The target is a DUF5655 domain-containing protein from Pseudomonadota.

Target sequence: MNNEATEKYLETAKKNVLAKTGKTVEHWAEVVKASGIEKVGQQVAMLKEKHGITHGYAQMICQIASGRLDASPDELLEMQFKGKESLRPLHDTITTYAGKLGKDVGIDPGKTATSLRRSKKFATIVPASKTRIDLGINLKGTPGTDRLAEEKPGAMCTHKVRLESAVDFDAEVKAWLKEAYEKA

Starting minibinder: SMEEDKEALVEFGKEAGASEADIAELKRLLAAMKTKEDAQFNEEFVKHIKELKEKLKGASEAEKMKIYQETFEELMMFLEFRKLINRKHQ

Predicted starting complex, target first:
Amino acid sequence: MNNEATEKYLETAKKNVLAKTGKTVEHWAEVVKASGIEKVGQQVAMLKEKHGITHGYAQMICQIASGRLDASPDELLEMQFKGKESLRPLHDTITTYAGKLGKDVGIDPGKTATSLRRSKKFATIVPASKTRIDLGINLKGTPGTDRLAEEKPGAMCTHKVRLESAVDFDAEVKAWLKEAYEKA
Amino acid sequence: SMEEDKEALVEFGKEAGASEADIAELKRLLAAMKTKEDAQFNEEFVKHIKELKEKLKGASEAEKMKIYQETFEELMMFLEFRKLINRKHQ
């Protein structure tokens, strides 16, 4: 089954849950999370016994609630840094700093890059080679410098900074990242 | 075992009156079930089917067939969903 057919099936499954149970799949996922039950078999039993959900739908809801439709953040980071593991501490240094910028910061690992966002994305962390992270920063209207290169229109971010080590993630780069956060 | 549970699920599909095409699709989906977690879900579904058959001993054949068909549809939906999750981990 290809990716298009898989995505169509997921949409159909969500519609069927709503039709069969009267509540959205998101509602049931929150019920499972709020229950505090960790073992899947017990989660399934809870949905069947307390909410009258049939067995197959209970199993499907519990799969959705587990977040298994998407790879975990740790799994995505392993894919992102495969063959580039030496850059992982620099990535983590950047995300640790970014997380301190505000309670509303989202850190979203992906297969090839990590996005930093508030309501809008303000930066990207890209392991561009075995030895270099390219830190994309959204600073629309800011003139570029040797370190803060302007990107072409259509790029993921307006500017880019090249970082090879933690020393390169200095006060100047931190200030640019903070400004991007404040403008997001 | 995992293989015994898969065989039980295929046999249930036949008992539910599934078409040859649906049985072939079921076998294809089950062939992709390889993890410990897959084995656990299959085992629980087999247990559910056994309990269902026991509860329905006094029911008419028409009622049994309707419930078996609904259960088979749920099995197929769950296995398709499980395939989605397994692909995301690739």

All structures and outcomes here are computed predictions, and none comes from an experiment.

## Candidate 1: F78S, E80D, R82E

Together, F78S, E80D and R82E are predicted to diminish binding, so the starting sequence remains the working design. In it, binder F78 rests against target Q59, M60 and Q63, E80 against target Y9, and R82 hydrogen-bonds to target Q63. Serine removes most of the nonpolar surface at 78, and R82E reverses a charge. Either could matter, but the variant cannot be placed reliably, so its contacts are unknown.

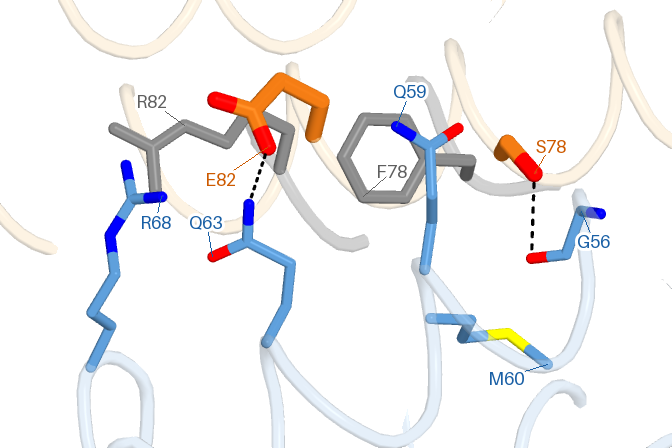
F78S and R82E near target G56, Q59, M60, Q63 and R68, with old side chains gray, new ones orange and target residues blue. In every panel, a dashed line is a polar contact in that particular model; the description keeps to bonds found in a majority of the models.

## Candidate 2: F41H, F45H, I85D

With F41H, F45H and I85D, the design is far less likely to bind, by the model. Originally, binder F41 lies against target V40, Q59 and Q63, F45 against target H55 and G56, and I85 against target Q63, R68 and L69. Making all three polar probably undermines this packing, though there is no trustworthy model of the new complex.

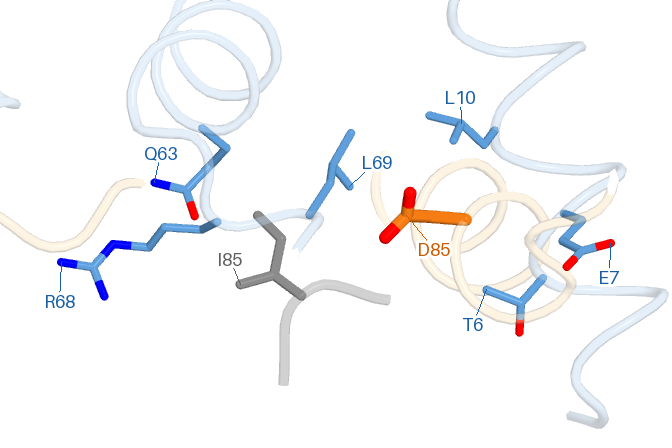
I85D overlaid on the earlier pose, near target L10, Q63, R68 and L69.

## Candidate 3: E74L, F81N, K83Y

E74L, F81N and K83Y make predicted affinity fall sharply. Binder E74 hydrogen-bonds to target T54 and the G56 backbone, which a leucine side chain cannot do. Binder F81 sits among target Y9, L10, M60, Q63, I64 and L69, a mostly hydrophobic patch that should suit asparagine poorly. Binder K83 has no consistent partner, making the other two substitutions the likelier causes, but the variant's placement is uncertain.

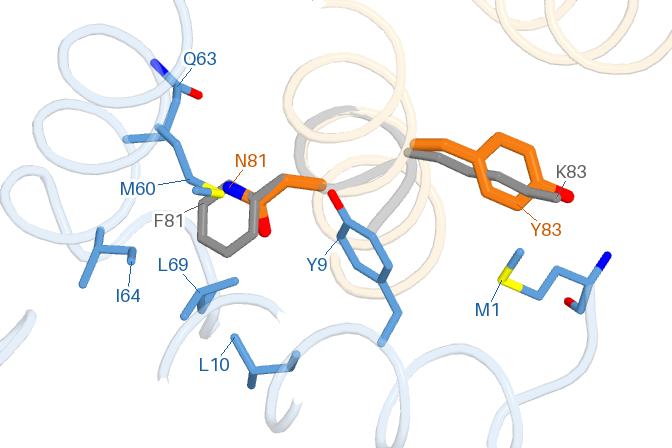
F81N and K83Y overlaid on the earlier pose, with target Y9, M60, I64 and L69.

## Candidate 4: E44N

E44N is predicted to be neutral and is not kept. Binder E44 only grazes target H55 and Q59, and asparagine does the same while also brushing target G41. The negative charge appears to contribute little here.

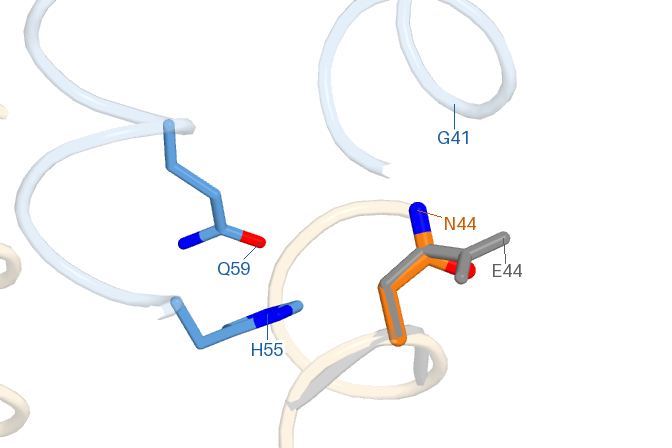
E44N near target G41, H55 and Q59, with the old binder overlaid on the new pose.

## Candidate 5: F45W

F45W is predicted to boost binding and enters the working design. Tryptophan keeps phenylalanine's contact with target H55 and G56 and adds a hydrogen bond to target Q59. Its ring offers both a flat surface and an NH donor, which plausibly explains the gain. Elsewhere, binder E44 now hydrogen-bonds to target Q59, and binder R87 meets target M1.

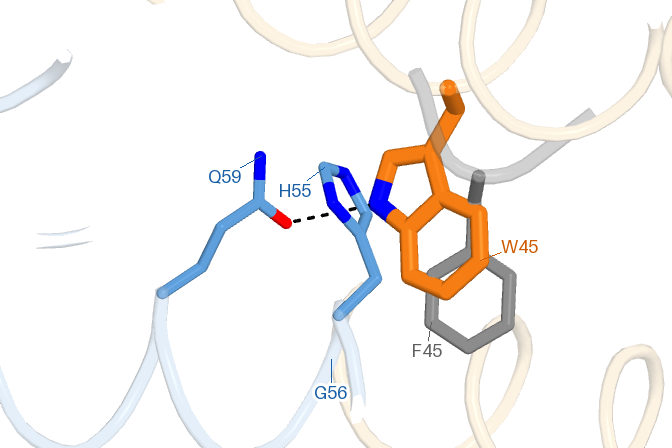
F45W beside target H55, G56 and Q59.

## Candidate 6: F41G, F81L, H89N

The combination of F41G, F81L and H89N is inferior by the score and is dropped. Glycine gives up binder F41's contact with target Q59 and Q63. Leucine at 81 retains target M60, Q63 and L69 but loses Y9 and I64. Asparagine at 89 loses histidine's hydrogen bond to the target R68 backbone and most of its contact with target K111. Binder W45's bond to target Q59 also disappears. This candidate alone cannot show which loss matters.

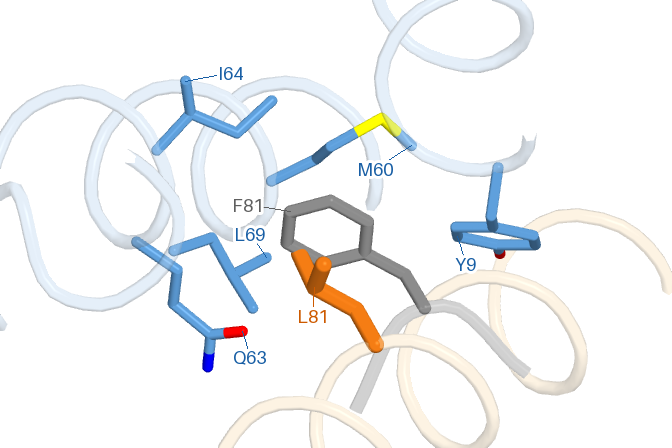
F81L among target Y9, M60, Q63, I64 and L69.

## Candidate 7: F81L

On its own, F81L is predicted to be beneficial, and it joins F45W in the working design. Leucine nestles against target Y9, M60, Q63 and L69, giving up I64 and a backbone hydrogen bond to Y9. Binder E74, I85 and K88 gain contacts with target G56, R68 and A71 respectively, while binder E44 loses its bond to target Q59 and M77 leaves target G56.

The smaller side chain may let the helix settle better. The result also suggests that candidate 6 suffers from F41G, H89N or both.

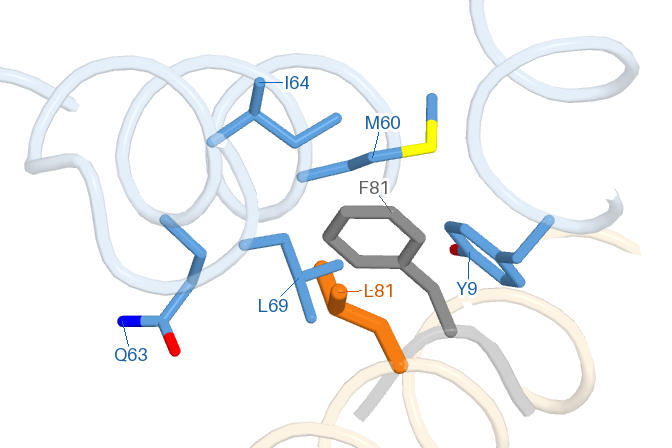
F81L with target Y9, M60, Q63, I64 and L69 around it.

## Candidate 8: E43A

E43A leaves predicted affinity about level and is not carried forward. Neither side chain engages the target consistently, and a new contact between binder H89 and target R68 brings no evident benefit.

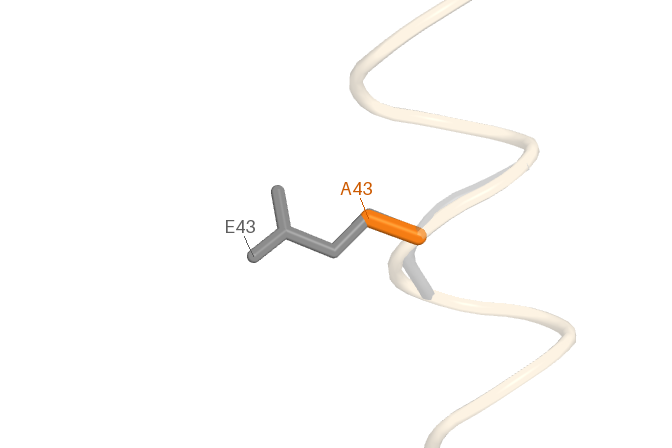
E43A with the old binder overlaid on the new pose and no target residue close enough to draw.

## Candidate 9: L81V

L81V is predicted to be strongly deleterious, so leucine stays. Where leucine sits firmly against target Y9, M60, Q63 and L69, valine only skims L10, A13, Q63 and I64. Binder M77 also loses its backbone hydrogen bond to target Y9. Valine is probably too short to fill the site, and its beta branching is less favorable in a helix.

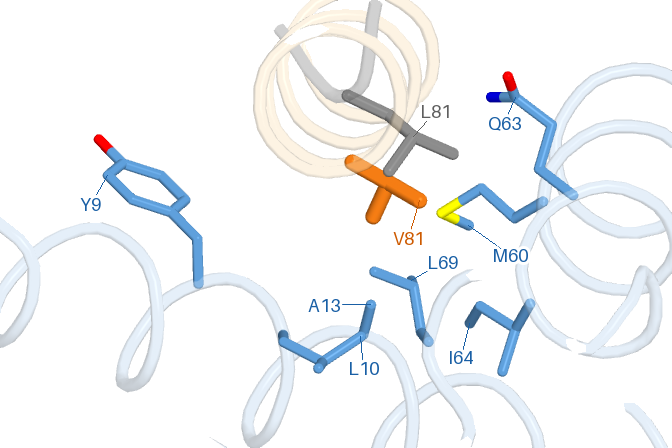
L81V among target Y9, L10, A13, M60, Q63, I64 and L69.

## Candidate 10: E44D, H48N, A62E

With E44D, H48N and A62E, predicted affinity rises, and all three pass into the working design. Locally, little changes: D44 still grazes target H55 but no longer Q59, N48 leans on target H55 as histidine does, and binder position 62 stays out of contact.

Farther away, binder K88 trades its hydrogen bond to the target A71 backbone for one to the D70 backbone, contacts target L69 and forms a salt bridge with target E75. That may contribute, but the gain cannot be assigned to any one substitution.

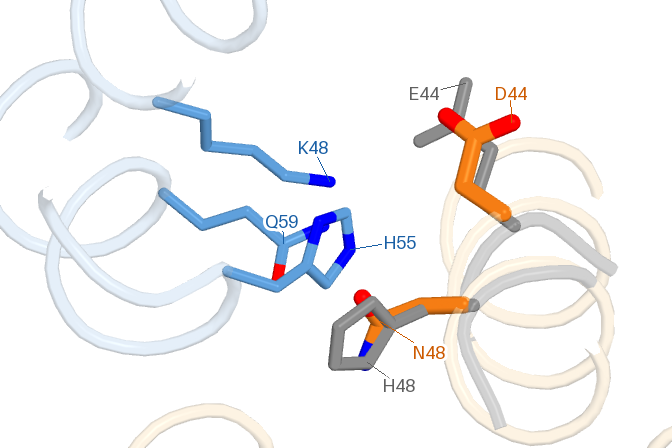
H48N and E44D near target K48, H55 and Q59.

## Candidate 11: E37H, F41T, D44Y

The variant carrying E37H, F41T and D44Y is far inferior by the score. In the working design, binder E37 forms a salt bridge with target R68, F41 lies against target Q63, and D44 brushes target H55. Losing the charge pair, losing the ring or adding bulk at 44 could each hurt. No dependable pose is available to separate them.

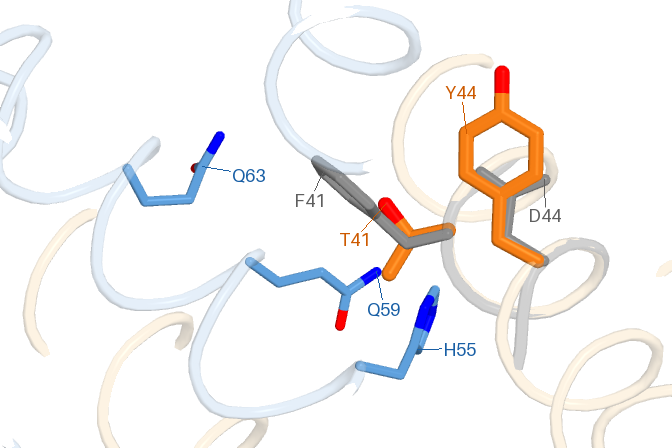
D44Y and F41T overlaid on the earlier pose, near target H55, Q59 and Q63.

## Candidate 12: D44F

D44F makes the design less likely to bind, by the model, so aspartate stays. Phenylalanine makes only glancing contact with target H55 and Q59, while binder F41 regains target Q59. These contacts do not explain the decline, although a poorly buried hydrophobic ring may carry a cost.

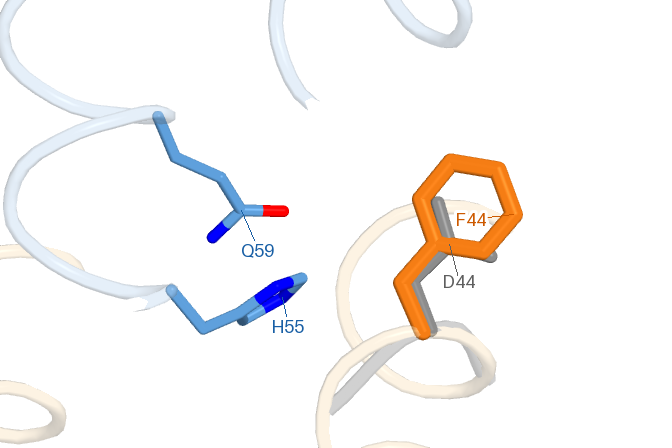
D44F beside target H55 and Q59.

## Candidate 13: R87K

R87K is about equal by the score, and the working design keeps arginine. Binder R87 rests on target N2, which lysine hardly reaches, so that contact seems to matter little.

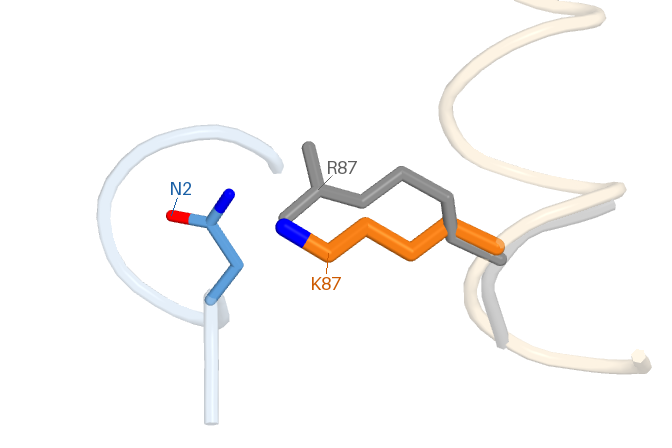
R87K beside target N2.

## Candidate 14: E74Y

E74Y is predicted to diminish binding greatly and is discarded. Binder E74 tucks against target G56 and Y57 while hydrogen-bonding to T54 and the G56 backbone. A carboxylate is well suited to the exposed backbone NH groups near the start of a helix, and bulky, uncharged tyrosine probably cannot take over that role. The model finds no convincing placement for the variant.

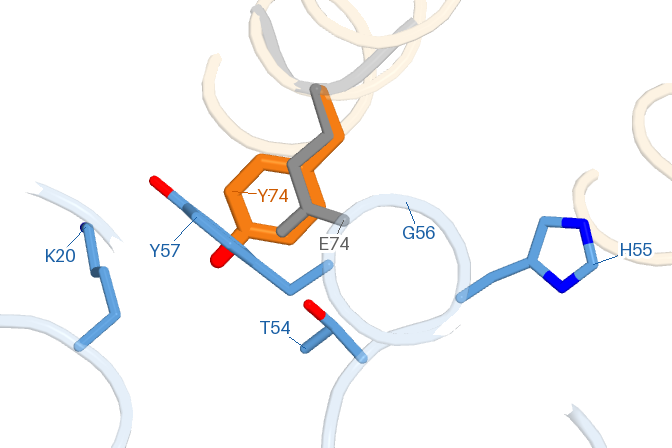
E74Y overlaid on the earlier pose, near target K20, T54, H55, G56 and Y57.

## Candidate 15: N48W, E74V, M77W

As a set, N48W, E74V and M77W are predicted to be deleterious and are not adopted. Binder W48 still meets target H55. W77 keeps methionine's contacts with target Y9 and M60 and spreads onto T12, A13, N16 and Y57. V74 stays against target G56 and Y57 but lacks glutamate's hydrogen bonds, and binder K88 loses its links to target D70 and E75. The added packing may not repay the lost polar interactions, though no substitution is tested alone.

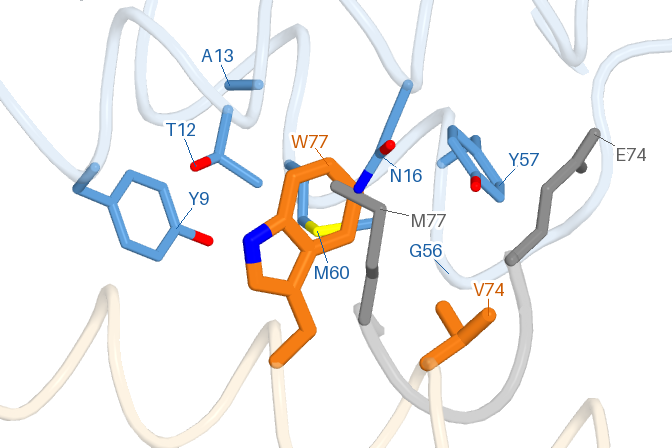
M77W and E74V near target Y9, T12, A13, N16, G56, Y57 and M60.

## The best design and what the target favors

Candidate 10 is the best overall and is far superior to the start by the score. It carries E44D, F45W, H48N, A62E and F81L.

Final sequence: SMEEDKEALVEFGKEAGASEADIAELKRLLAAMKTKEDAQFNEDWVKNIKELKEKLKGASEEEKMKIYQETFEELMMFLELRKLINRKHQ

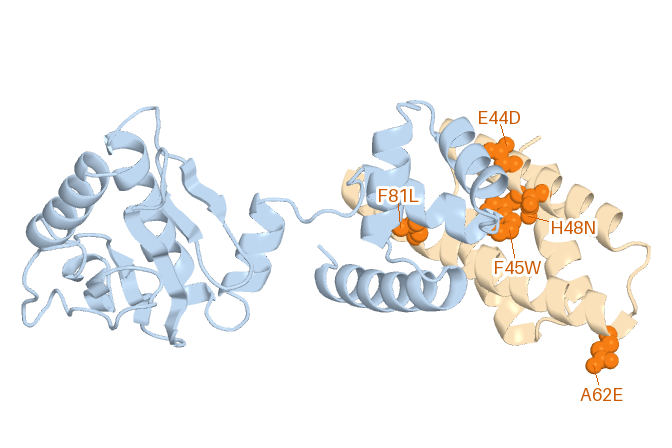
The final complex, with the target pale blue, the binder pale orange and side chains that differ from the start as orange spheres.

The predictions favor a hydrophobic center with polar anchors around it. The clearest preferences, each supported by a single substitution, are leucine at binder 81 against target Y9, M60, Q63 and L69, tryptophan at 45 against target H55, G56 and Q59, and glutamate at 74 bonded to target T54 and G56.

Grouped substitutions and modelled contacts give weaker support for keeping binder F41, M77, F78 and I85 hydrophobic, and for pairing binder E37, R82 and K88 with target R68, Q63 and E75 respectively. Binder positions 43 and 87 tolerate the changes tried.

The predictions disfavor a side chain as short as valine at 81, replacement of the glutamate at 74, an aromatic ring in place of a polar residue at 44, and making several packing residues polar at once.